The target is a cupin domain-containing protein, with this sequence: MHRIHIERAISAERQTELGIKRWPVWEKEVSTFPWTYDCSETCWLIEGEVIVTPNGGKPVTMYAGDLATFPAGMSCTWQITAPLRKHFQFG

Our starting binder is a nanobody of 117 residues: QLQLVESGGGLVQAGGSLRLSCTASGSYDGIGWFRQGPGKEREFVAYIISSSGSTYYADSVKGRFTISRDNAKNTLYLQMNSLKSEDTAVYYCAAKGFVNGVGRLVWGKGTRVTVSS

In silico complex, binder last:
């Protein structure tokens, strides 16, 4: 079972340490879709809200300010409940 | 199916210019360039958001590299000017898109850029 790792509402200092502002941005409207992670991905939510449910696992809700890492090999469903913007990086 | 094919890599002298191309065979939410130098981790270079056209650059390439798109040809470009030896890398096109209804990250095979002094 793949596990999503979350740090909730990370500080501005933590954001600077990670270099998040230099990561590319991804945007998506309210929608629901399946997603497969061929590679690990880390993201920081700028705005919006999403529920991510790993196949066979429990849903995880993420909000603006959260840092999440999605493991390689995980298939899931994304349910975006408010228009989403996020920084992301592979790894 | 979303597929990405890079081209335009080659050998170039320091201070020179090179233009990379990435042709996409489908649609995507955003697309960009990444690179991996010898013995180094793959790193972000430049990215463009499909909906807004907003562009992002790594600090190391700002002012020297320009990302652009030709939507009619579904082709992404990376114009690389004032090349330095540290720009030597395999350059990858990568896009977030849907393949058979499933969202995923799609990578090209890479194109090699070698900058000689």
């Amino acid at each position: 079972m793949h596990r999503i790792h979350i740090e909730r509402a990370i500080s501005a200092e933590r954001q600077t340490e990670l270099g998040i502002k230099r990561w590319p941005v991804w945007e998506k409207e309210v929608s629901t879709f399946p997603w497969t992670y061929d590679c690990s991905e880390t993201c920081w939510l700028i705005e919006g809200e999403v529920i991510v449910t790993p196949n066979g696992g429990k849903p995880v809700t993420m909000y603006a300010g959260d840092l999440a890492t999605f493991p390689a090999g995980m298939s899931c469903t994304w349910q975006i409940t408010a228009p989403l913007r996020k920084h992301f990086q592979f790894g | 199916q979303l597929q990405l094919v890079e081209s335009g890599g080659g050998l170039v002298q320091a201070g020179g210019s090179l233009r990379l191309s990435c042709t996409a065979s489908g649609s995507y939410d955003g697309i960009g360039w990444f690179r991996q130098g010898p013995g180094k981790e793959r790193e972000f270079v430049a990215y463009i958001i499909s909906s807004s056209g907003s562009t992002y650059y790594a600090d190391s390439v700002k002012g020297r590299f320009t990302i652009s798109r030709d939507n009619a040809k579904n082709t992404l470009y990376l114009q690389m000017n004032s090349l330095k030896s540290e720009d030597t890398a395999v350059y990858y096109c990568a896009a977030k898109g849907f393949v058979n209804g499933v969202g995923r990250l799609v990578w090209g095979k890479g194109t090699r850029v070698t900058v000689s002094s």

The site lies mostly on the target's strands. It offers an aromatic patch of W26, F33, W35, F88 and F90, a stretch of backbone at P34 and T36, and charged residues including R22, E27, K28, D38 and E41. Numbering runs sequentially along each chain, with no antibody scheme, and every substitution is in the binder. All the structures are predicted, and each verdict on binding is computed from them rather than measured. We compare each candidate with the best design so far, which we call the template.

We begin with D29I and G101Y, and the pair comes out behind in the prediction. Binder D29 forms a salt bridge with target K28, whereas isoleucine only grazes target W26. Position 101 just brushes target P34 with either residue, and binder F44, I49 and Y56 lose their packing on target P24 and V25. The missing salt bridge is a plausible cause, though we cannot separate the two substitutions.

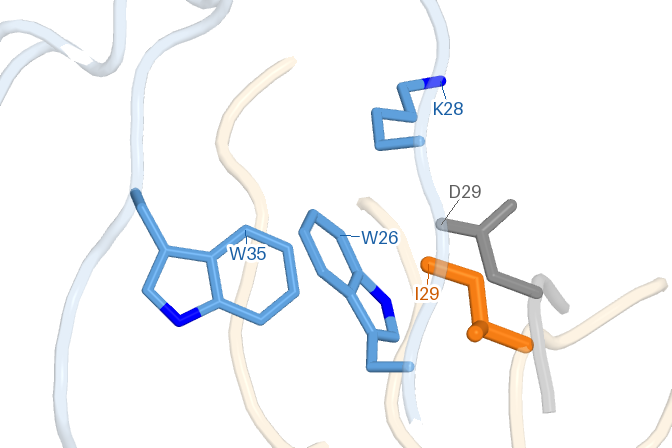
D29I is shown near target W26, K28 and W35, with the old side chain gray, the new one orange and the target's residues blue. The close-ups each come from a single predicted structure, whose polar contacts are dashed; the discussion ignores those that don't recur across predictions.

Next come Y47R and G103N, which fall far behind. In the template, binder Y47 rests on target P24 and F88, while G103 pairs its backbone with target P34 and T36. The candidate cannot be placed reliably, so we have no new contacts to read. A charge on that nonpolar surface could be costly, but either substitution may be responsible.

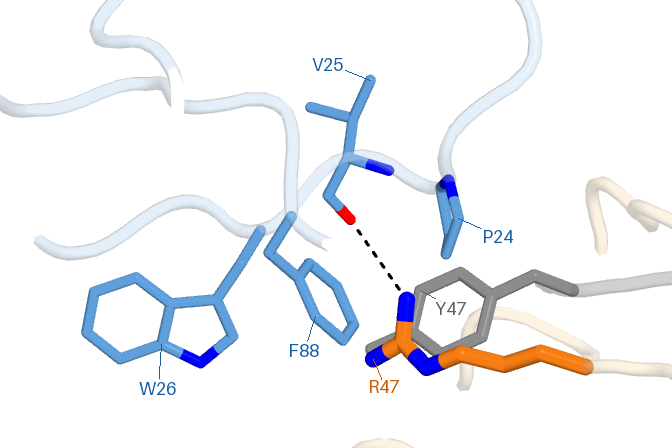
Y47R is shown with target P24, V25, W26 and F88.

F98S with L105P also lands far behind in the prediction. Binder F98 originally lies against target F33 and W35, and L105 against target F90; afterwards, the binding arrangement is uncertain. Proline restricts the backbone and removes an amide hydrogen, so it may distort the binder's loop, although this pair does not isolate it.

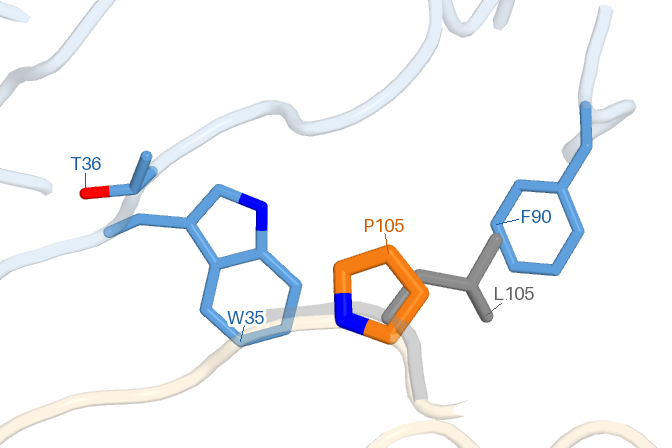
L105P appears beside target W35, T36 and F90.

R104N, on its own, comes out level. The binder's arginine packs on target T36 and forms a salt bridge with target D38. Asparagine keeps the packing and offers that aspartate a hydrogen bond, which suggests that a neutral polar partner can serve here. The template keeps its arginine.

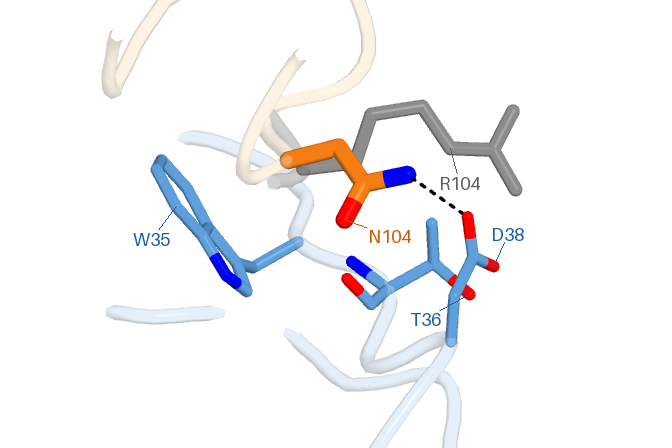
R104N is drawn with target W35, T36 and D38.

At the same position, R104Y comes out behind. Tyrosine still lies on target T36 but makes no bond to target D38, and binder F44, Y56 and D59 lose packing elsewhere. Set beside asparagine, this points to the polar interaction as the useful part.

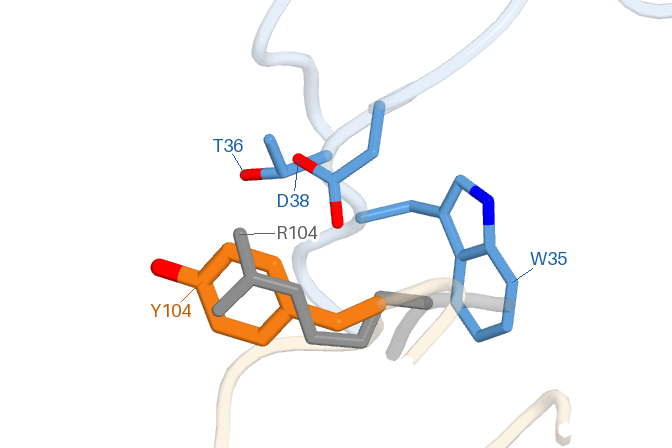
R104Y is drawn with target W35, T36 and D38.

Combining Y56F with R104I puts the candidate behind as well. Binder F56 covers target P24 in addition to V25, while I104 merely packs against target D38, with no salt bridge. A hydrocarbon is a poor partner for a carboxylate, and that may outweigh any gain at position 56.

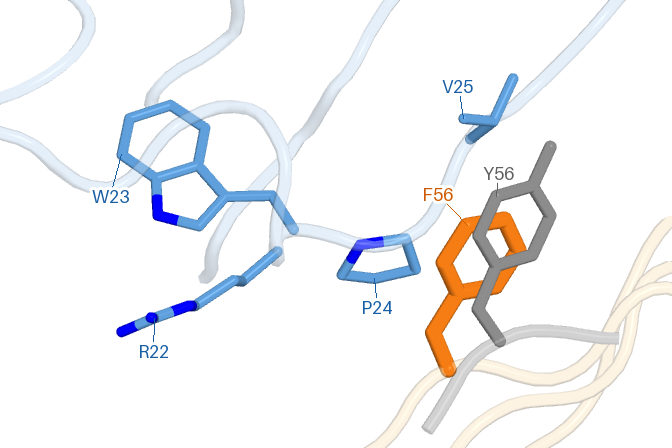
Y56F is shown alongside target R22, W23, P24 and V25.

Now take G103S, which the prediction places behind the template. Serine keeps the backbone hydrogen bonds to target P34 and T36 and adds contact with target W35, but the binder shifts. Its L105 gains a backbone hydrogen bond to target D38, while its F44 and Y47 leave target P24 and its K96 leaves target F88. The small side chain apparently offers too little to repay that rearrangement.

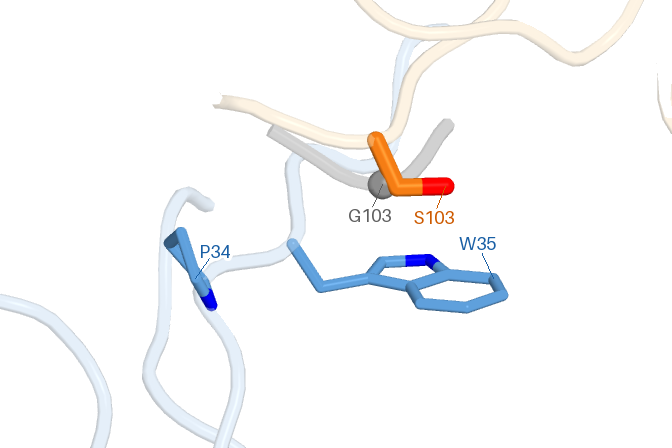
G103S appears next to target P34 and W35.

With F98D, the candidate finishes even with the template. The binder's phenylalanine packs on target F33 and W35, whereas aspartate finds no lasting contact; binder D29 gains some packing on target K28. So a ring can touch the aromatic patch and still seem dispensable. This also casts more suspicion on the proline in the earlier F98S and L105P pair.

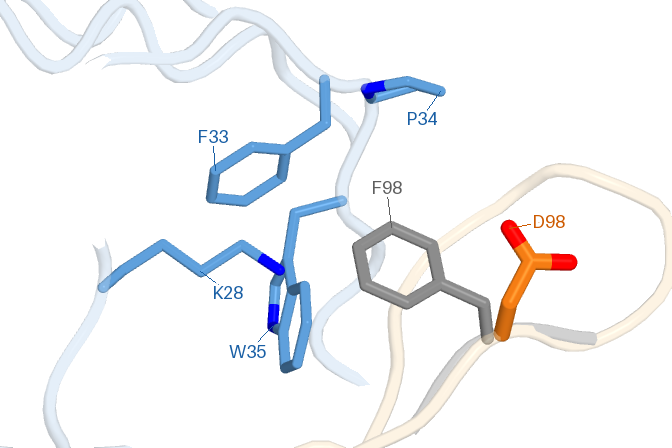
F98D is shown with target K28, F33, P34 and W35.

Still working from the starting design, we try V102R with L105A, and it comes out far ahead in the prediction. Binder V102 simply packs on target P34 and W35. Arginine retains those contacts, extends onto target T36, and hydrogen bonds to both that threonine and the backbone of target W35. Binder A105, though smaller than leucine, still reaches target F90. The new hydrogen bonds are an attractive explanation, but neither substitution is tested alone. Both enter the template.

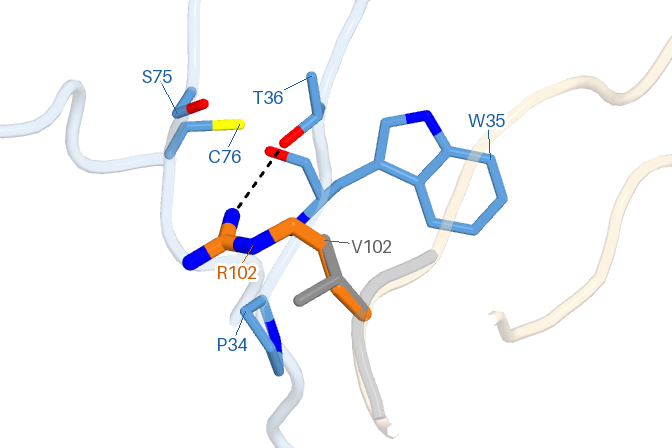
V102R is drawn among target P34, W35, T36, S75 and C76.

On this template, S51Y comes out behind. Binder S51 now hydrogen bonds to target E27, and tyrosine trades that for a glancing touch on target E29. The salt bridge from binder D59 to target R22 also goes, along with some packing by binder F98. A short side chain seems better suited to placing a hydroxyl here.

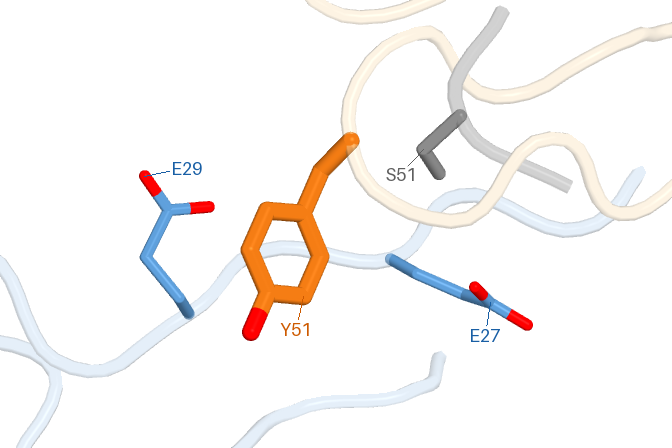
S51Y appears with target E27 and E29.

Y56T leaves the prediction essentially unchanged. The binder's tyrosine spans target P24 and V25 in this template, and threonine touches only the proline, while binder D29 gains packing on target W26 and K28. The full ring appears unnecessary, but the template retains it.

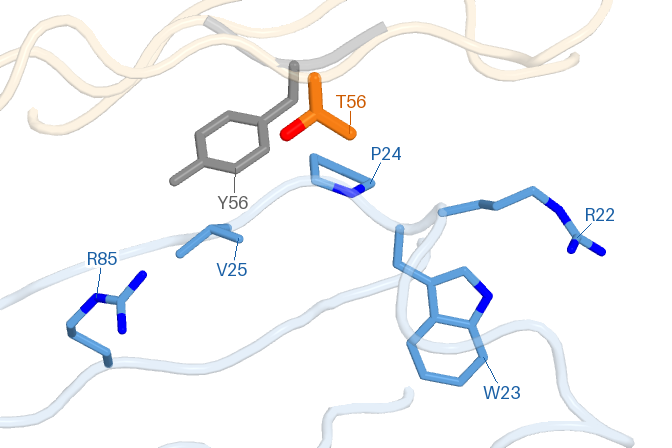
Y56T is shown near target R22, P24, V25 and R85.

R104I, this time alone, ends up far behind. The binder again gives up its packing on target T36 and its salt bridge to target D38, leaving a nonpolar group against the acid. Across asparagine, tyrosine and isoleucine, only the one that keeps a polar bond to that aspartate holds level, so that bond probably matters.

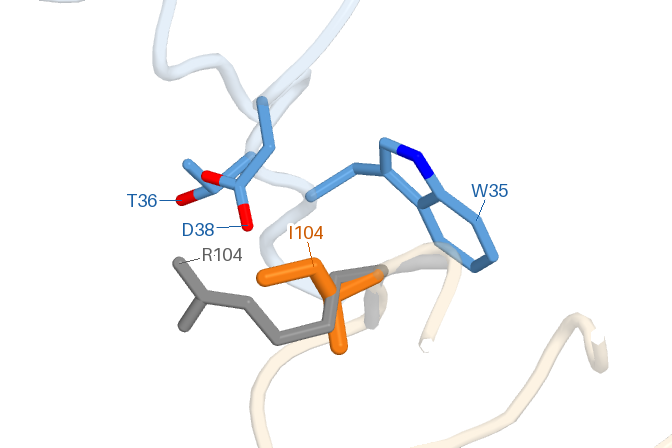
R104I is drawn with target W35, T36 and D38.

Then comes D29G, and the prediction puts it behind. The salt bridge to target K28 disappears, glycine makes no stable contact in its place, and binder F98 slips off target W35. Added loop flexibility might contribute, but the lost charge pair is what this candidate shares with the one carrying D29I.

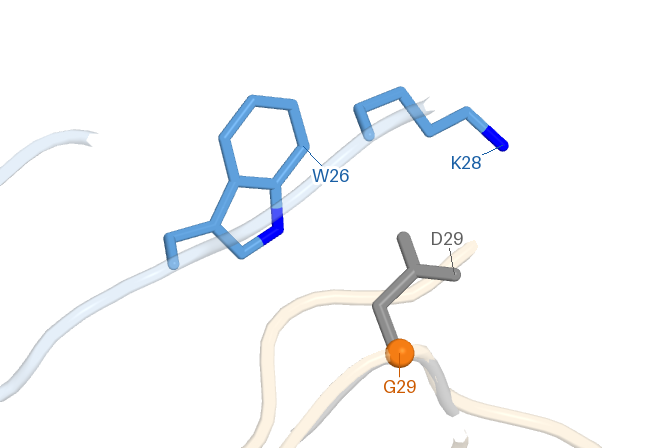
D29G appears beside target W26 and K28.

G103Y comes out ahead. Tyrosine preserves the backbone pairing with target P34 and T36, lays its ring against target W26, F33 and W35, and hydrogen bonds to that same W26. Binder F98 and R102 give up some packing, including on target W35. Unlike serine, tyrosine reaches across the aromatic patch, which probably more than repays those losses. Y103 joins the template.

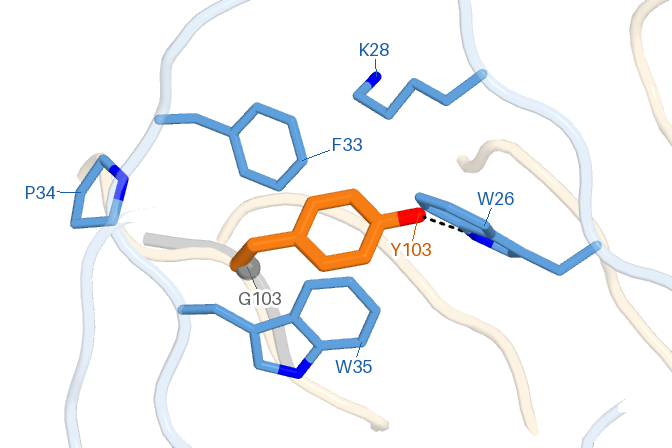
G103Y is shown among target W26, K28, F33, P34 and W35.

Together, I49K and R102S fall behind in the prediction. At binder position 49, packing on target V25 and E27 gives way to a salt bridge with the glutamate. Binder S102 still touches target P34 and hydrogen bonds to target T36, but no longer packs on it. Elsewhere, the binder loses the D29 salt bridge, the S51 hydrogen bond and the contact of K96 with target W26. The new charge pair apparently cannot cover these losses, though the blame cannot be assigned to one substitution.

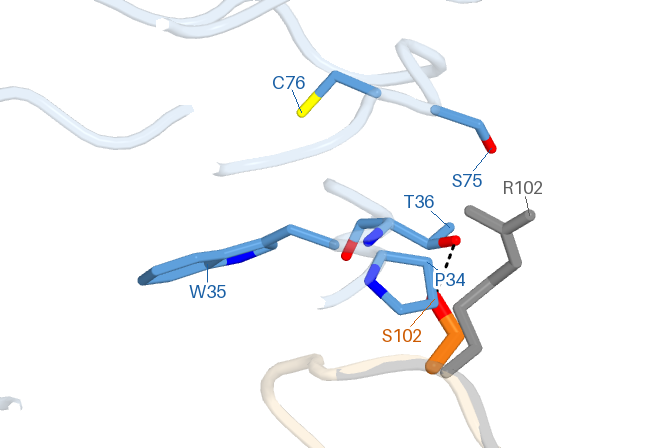
R102S is drawn among target P34, W35, T36, S75 and C76.

K96F moves the candidate ahead. Binder K96 lies among target W26, W35, F88 and F90, forming a salt bridge with target E41 but also sitting near the like charge of target K86. Phenylalanine keeps those aromatic neighbors and sheds both charge interactions. Binder Y103 gains packing on target K28, while binder D59 loses its packing on target R22. We can infer that this largely nonpolar spot suits a ring better than a charge, even at the price of a salt bridge. F96 is carried forward.

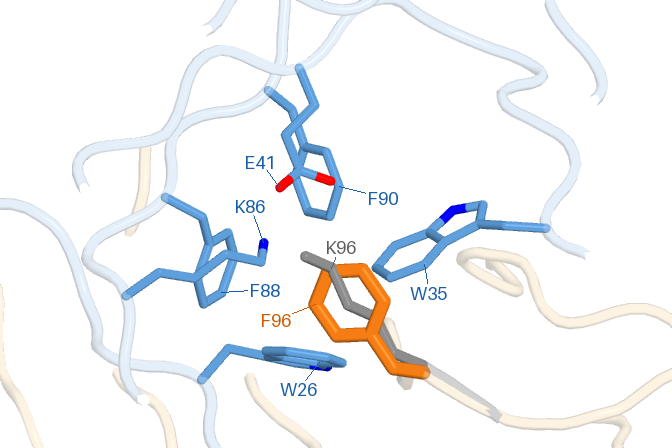
K96F appears with target W26, W35, E41, K86, F88 and F90.

Y56I with Y103L comes out behind. Binder I56 covers target P24 and V25 as tyrosine does. Binder L103 keeps the backbone pairing and the aromatic neighbors, but loses the hydrogen bond to target W26 and the packing on target K28. Since position 56 tolerates threonine in an earlier template, position 103 is the likelier cause, although it is not tested separately.

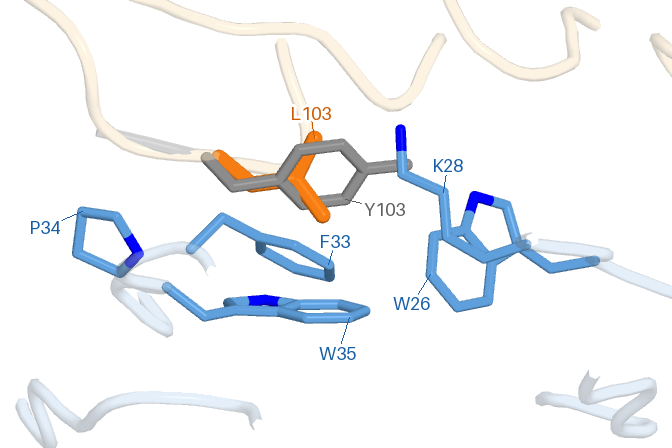
Y103L is shown among target W26, K28, F33, P34 and W35.

The best design overall carries K96F, V102R, G103Y and L105A. It has a confidently modelled interface and comes out far ahead of the start in the prediction: QLQLVESGGGLVQAGGSLRLSCTASGSYDGIGWFRQGPGKEREFVAYIISSSGSTYYADSVKGRFTISRDNAKNTLYLQMNSLKSEDTAVYYCAAFGFVNGRYRAVWGKGTRVTVSS

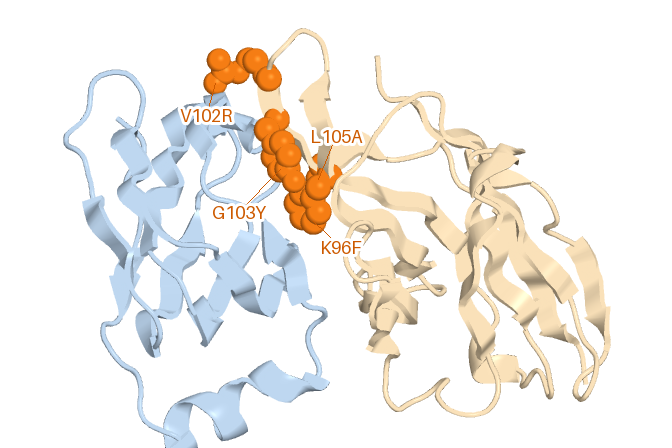
The whole final complex is shown with the target pale blue, the binder pale orange and the side chains that differ from the start as orange spheres.

So what does this target want from a binder? The predictions favor aromatic side chains against its aromatic patch: phenylalanine at binder position 96, and at 103 a tyrosine that both packs and hydrogen bonds while its backbone pairs with target P34 and T36. They favor arginine at 102 with alanine at 105, a benefit seen only as a pair. Around that center, they favor polar partners for the target's charges: binder D29 for target K28, binder S51 for target E27, and arginine or asparagine at 104 for target D38.

Binder positions 56 and 98 look more forgiving. Positive charges in place of the packing residues Y47 and I49, and proline at 105, are suspect, though each appears only in a paired substitution. On the evidence of single substitutions, the predictions argue against glycine at 29, a bulky ring at 51, serine at 103 and, most strongly, a nonpolar side chain at 104 facing the target's aspartate.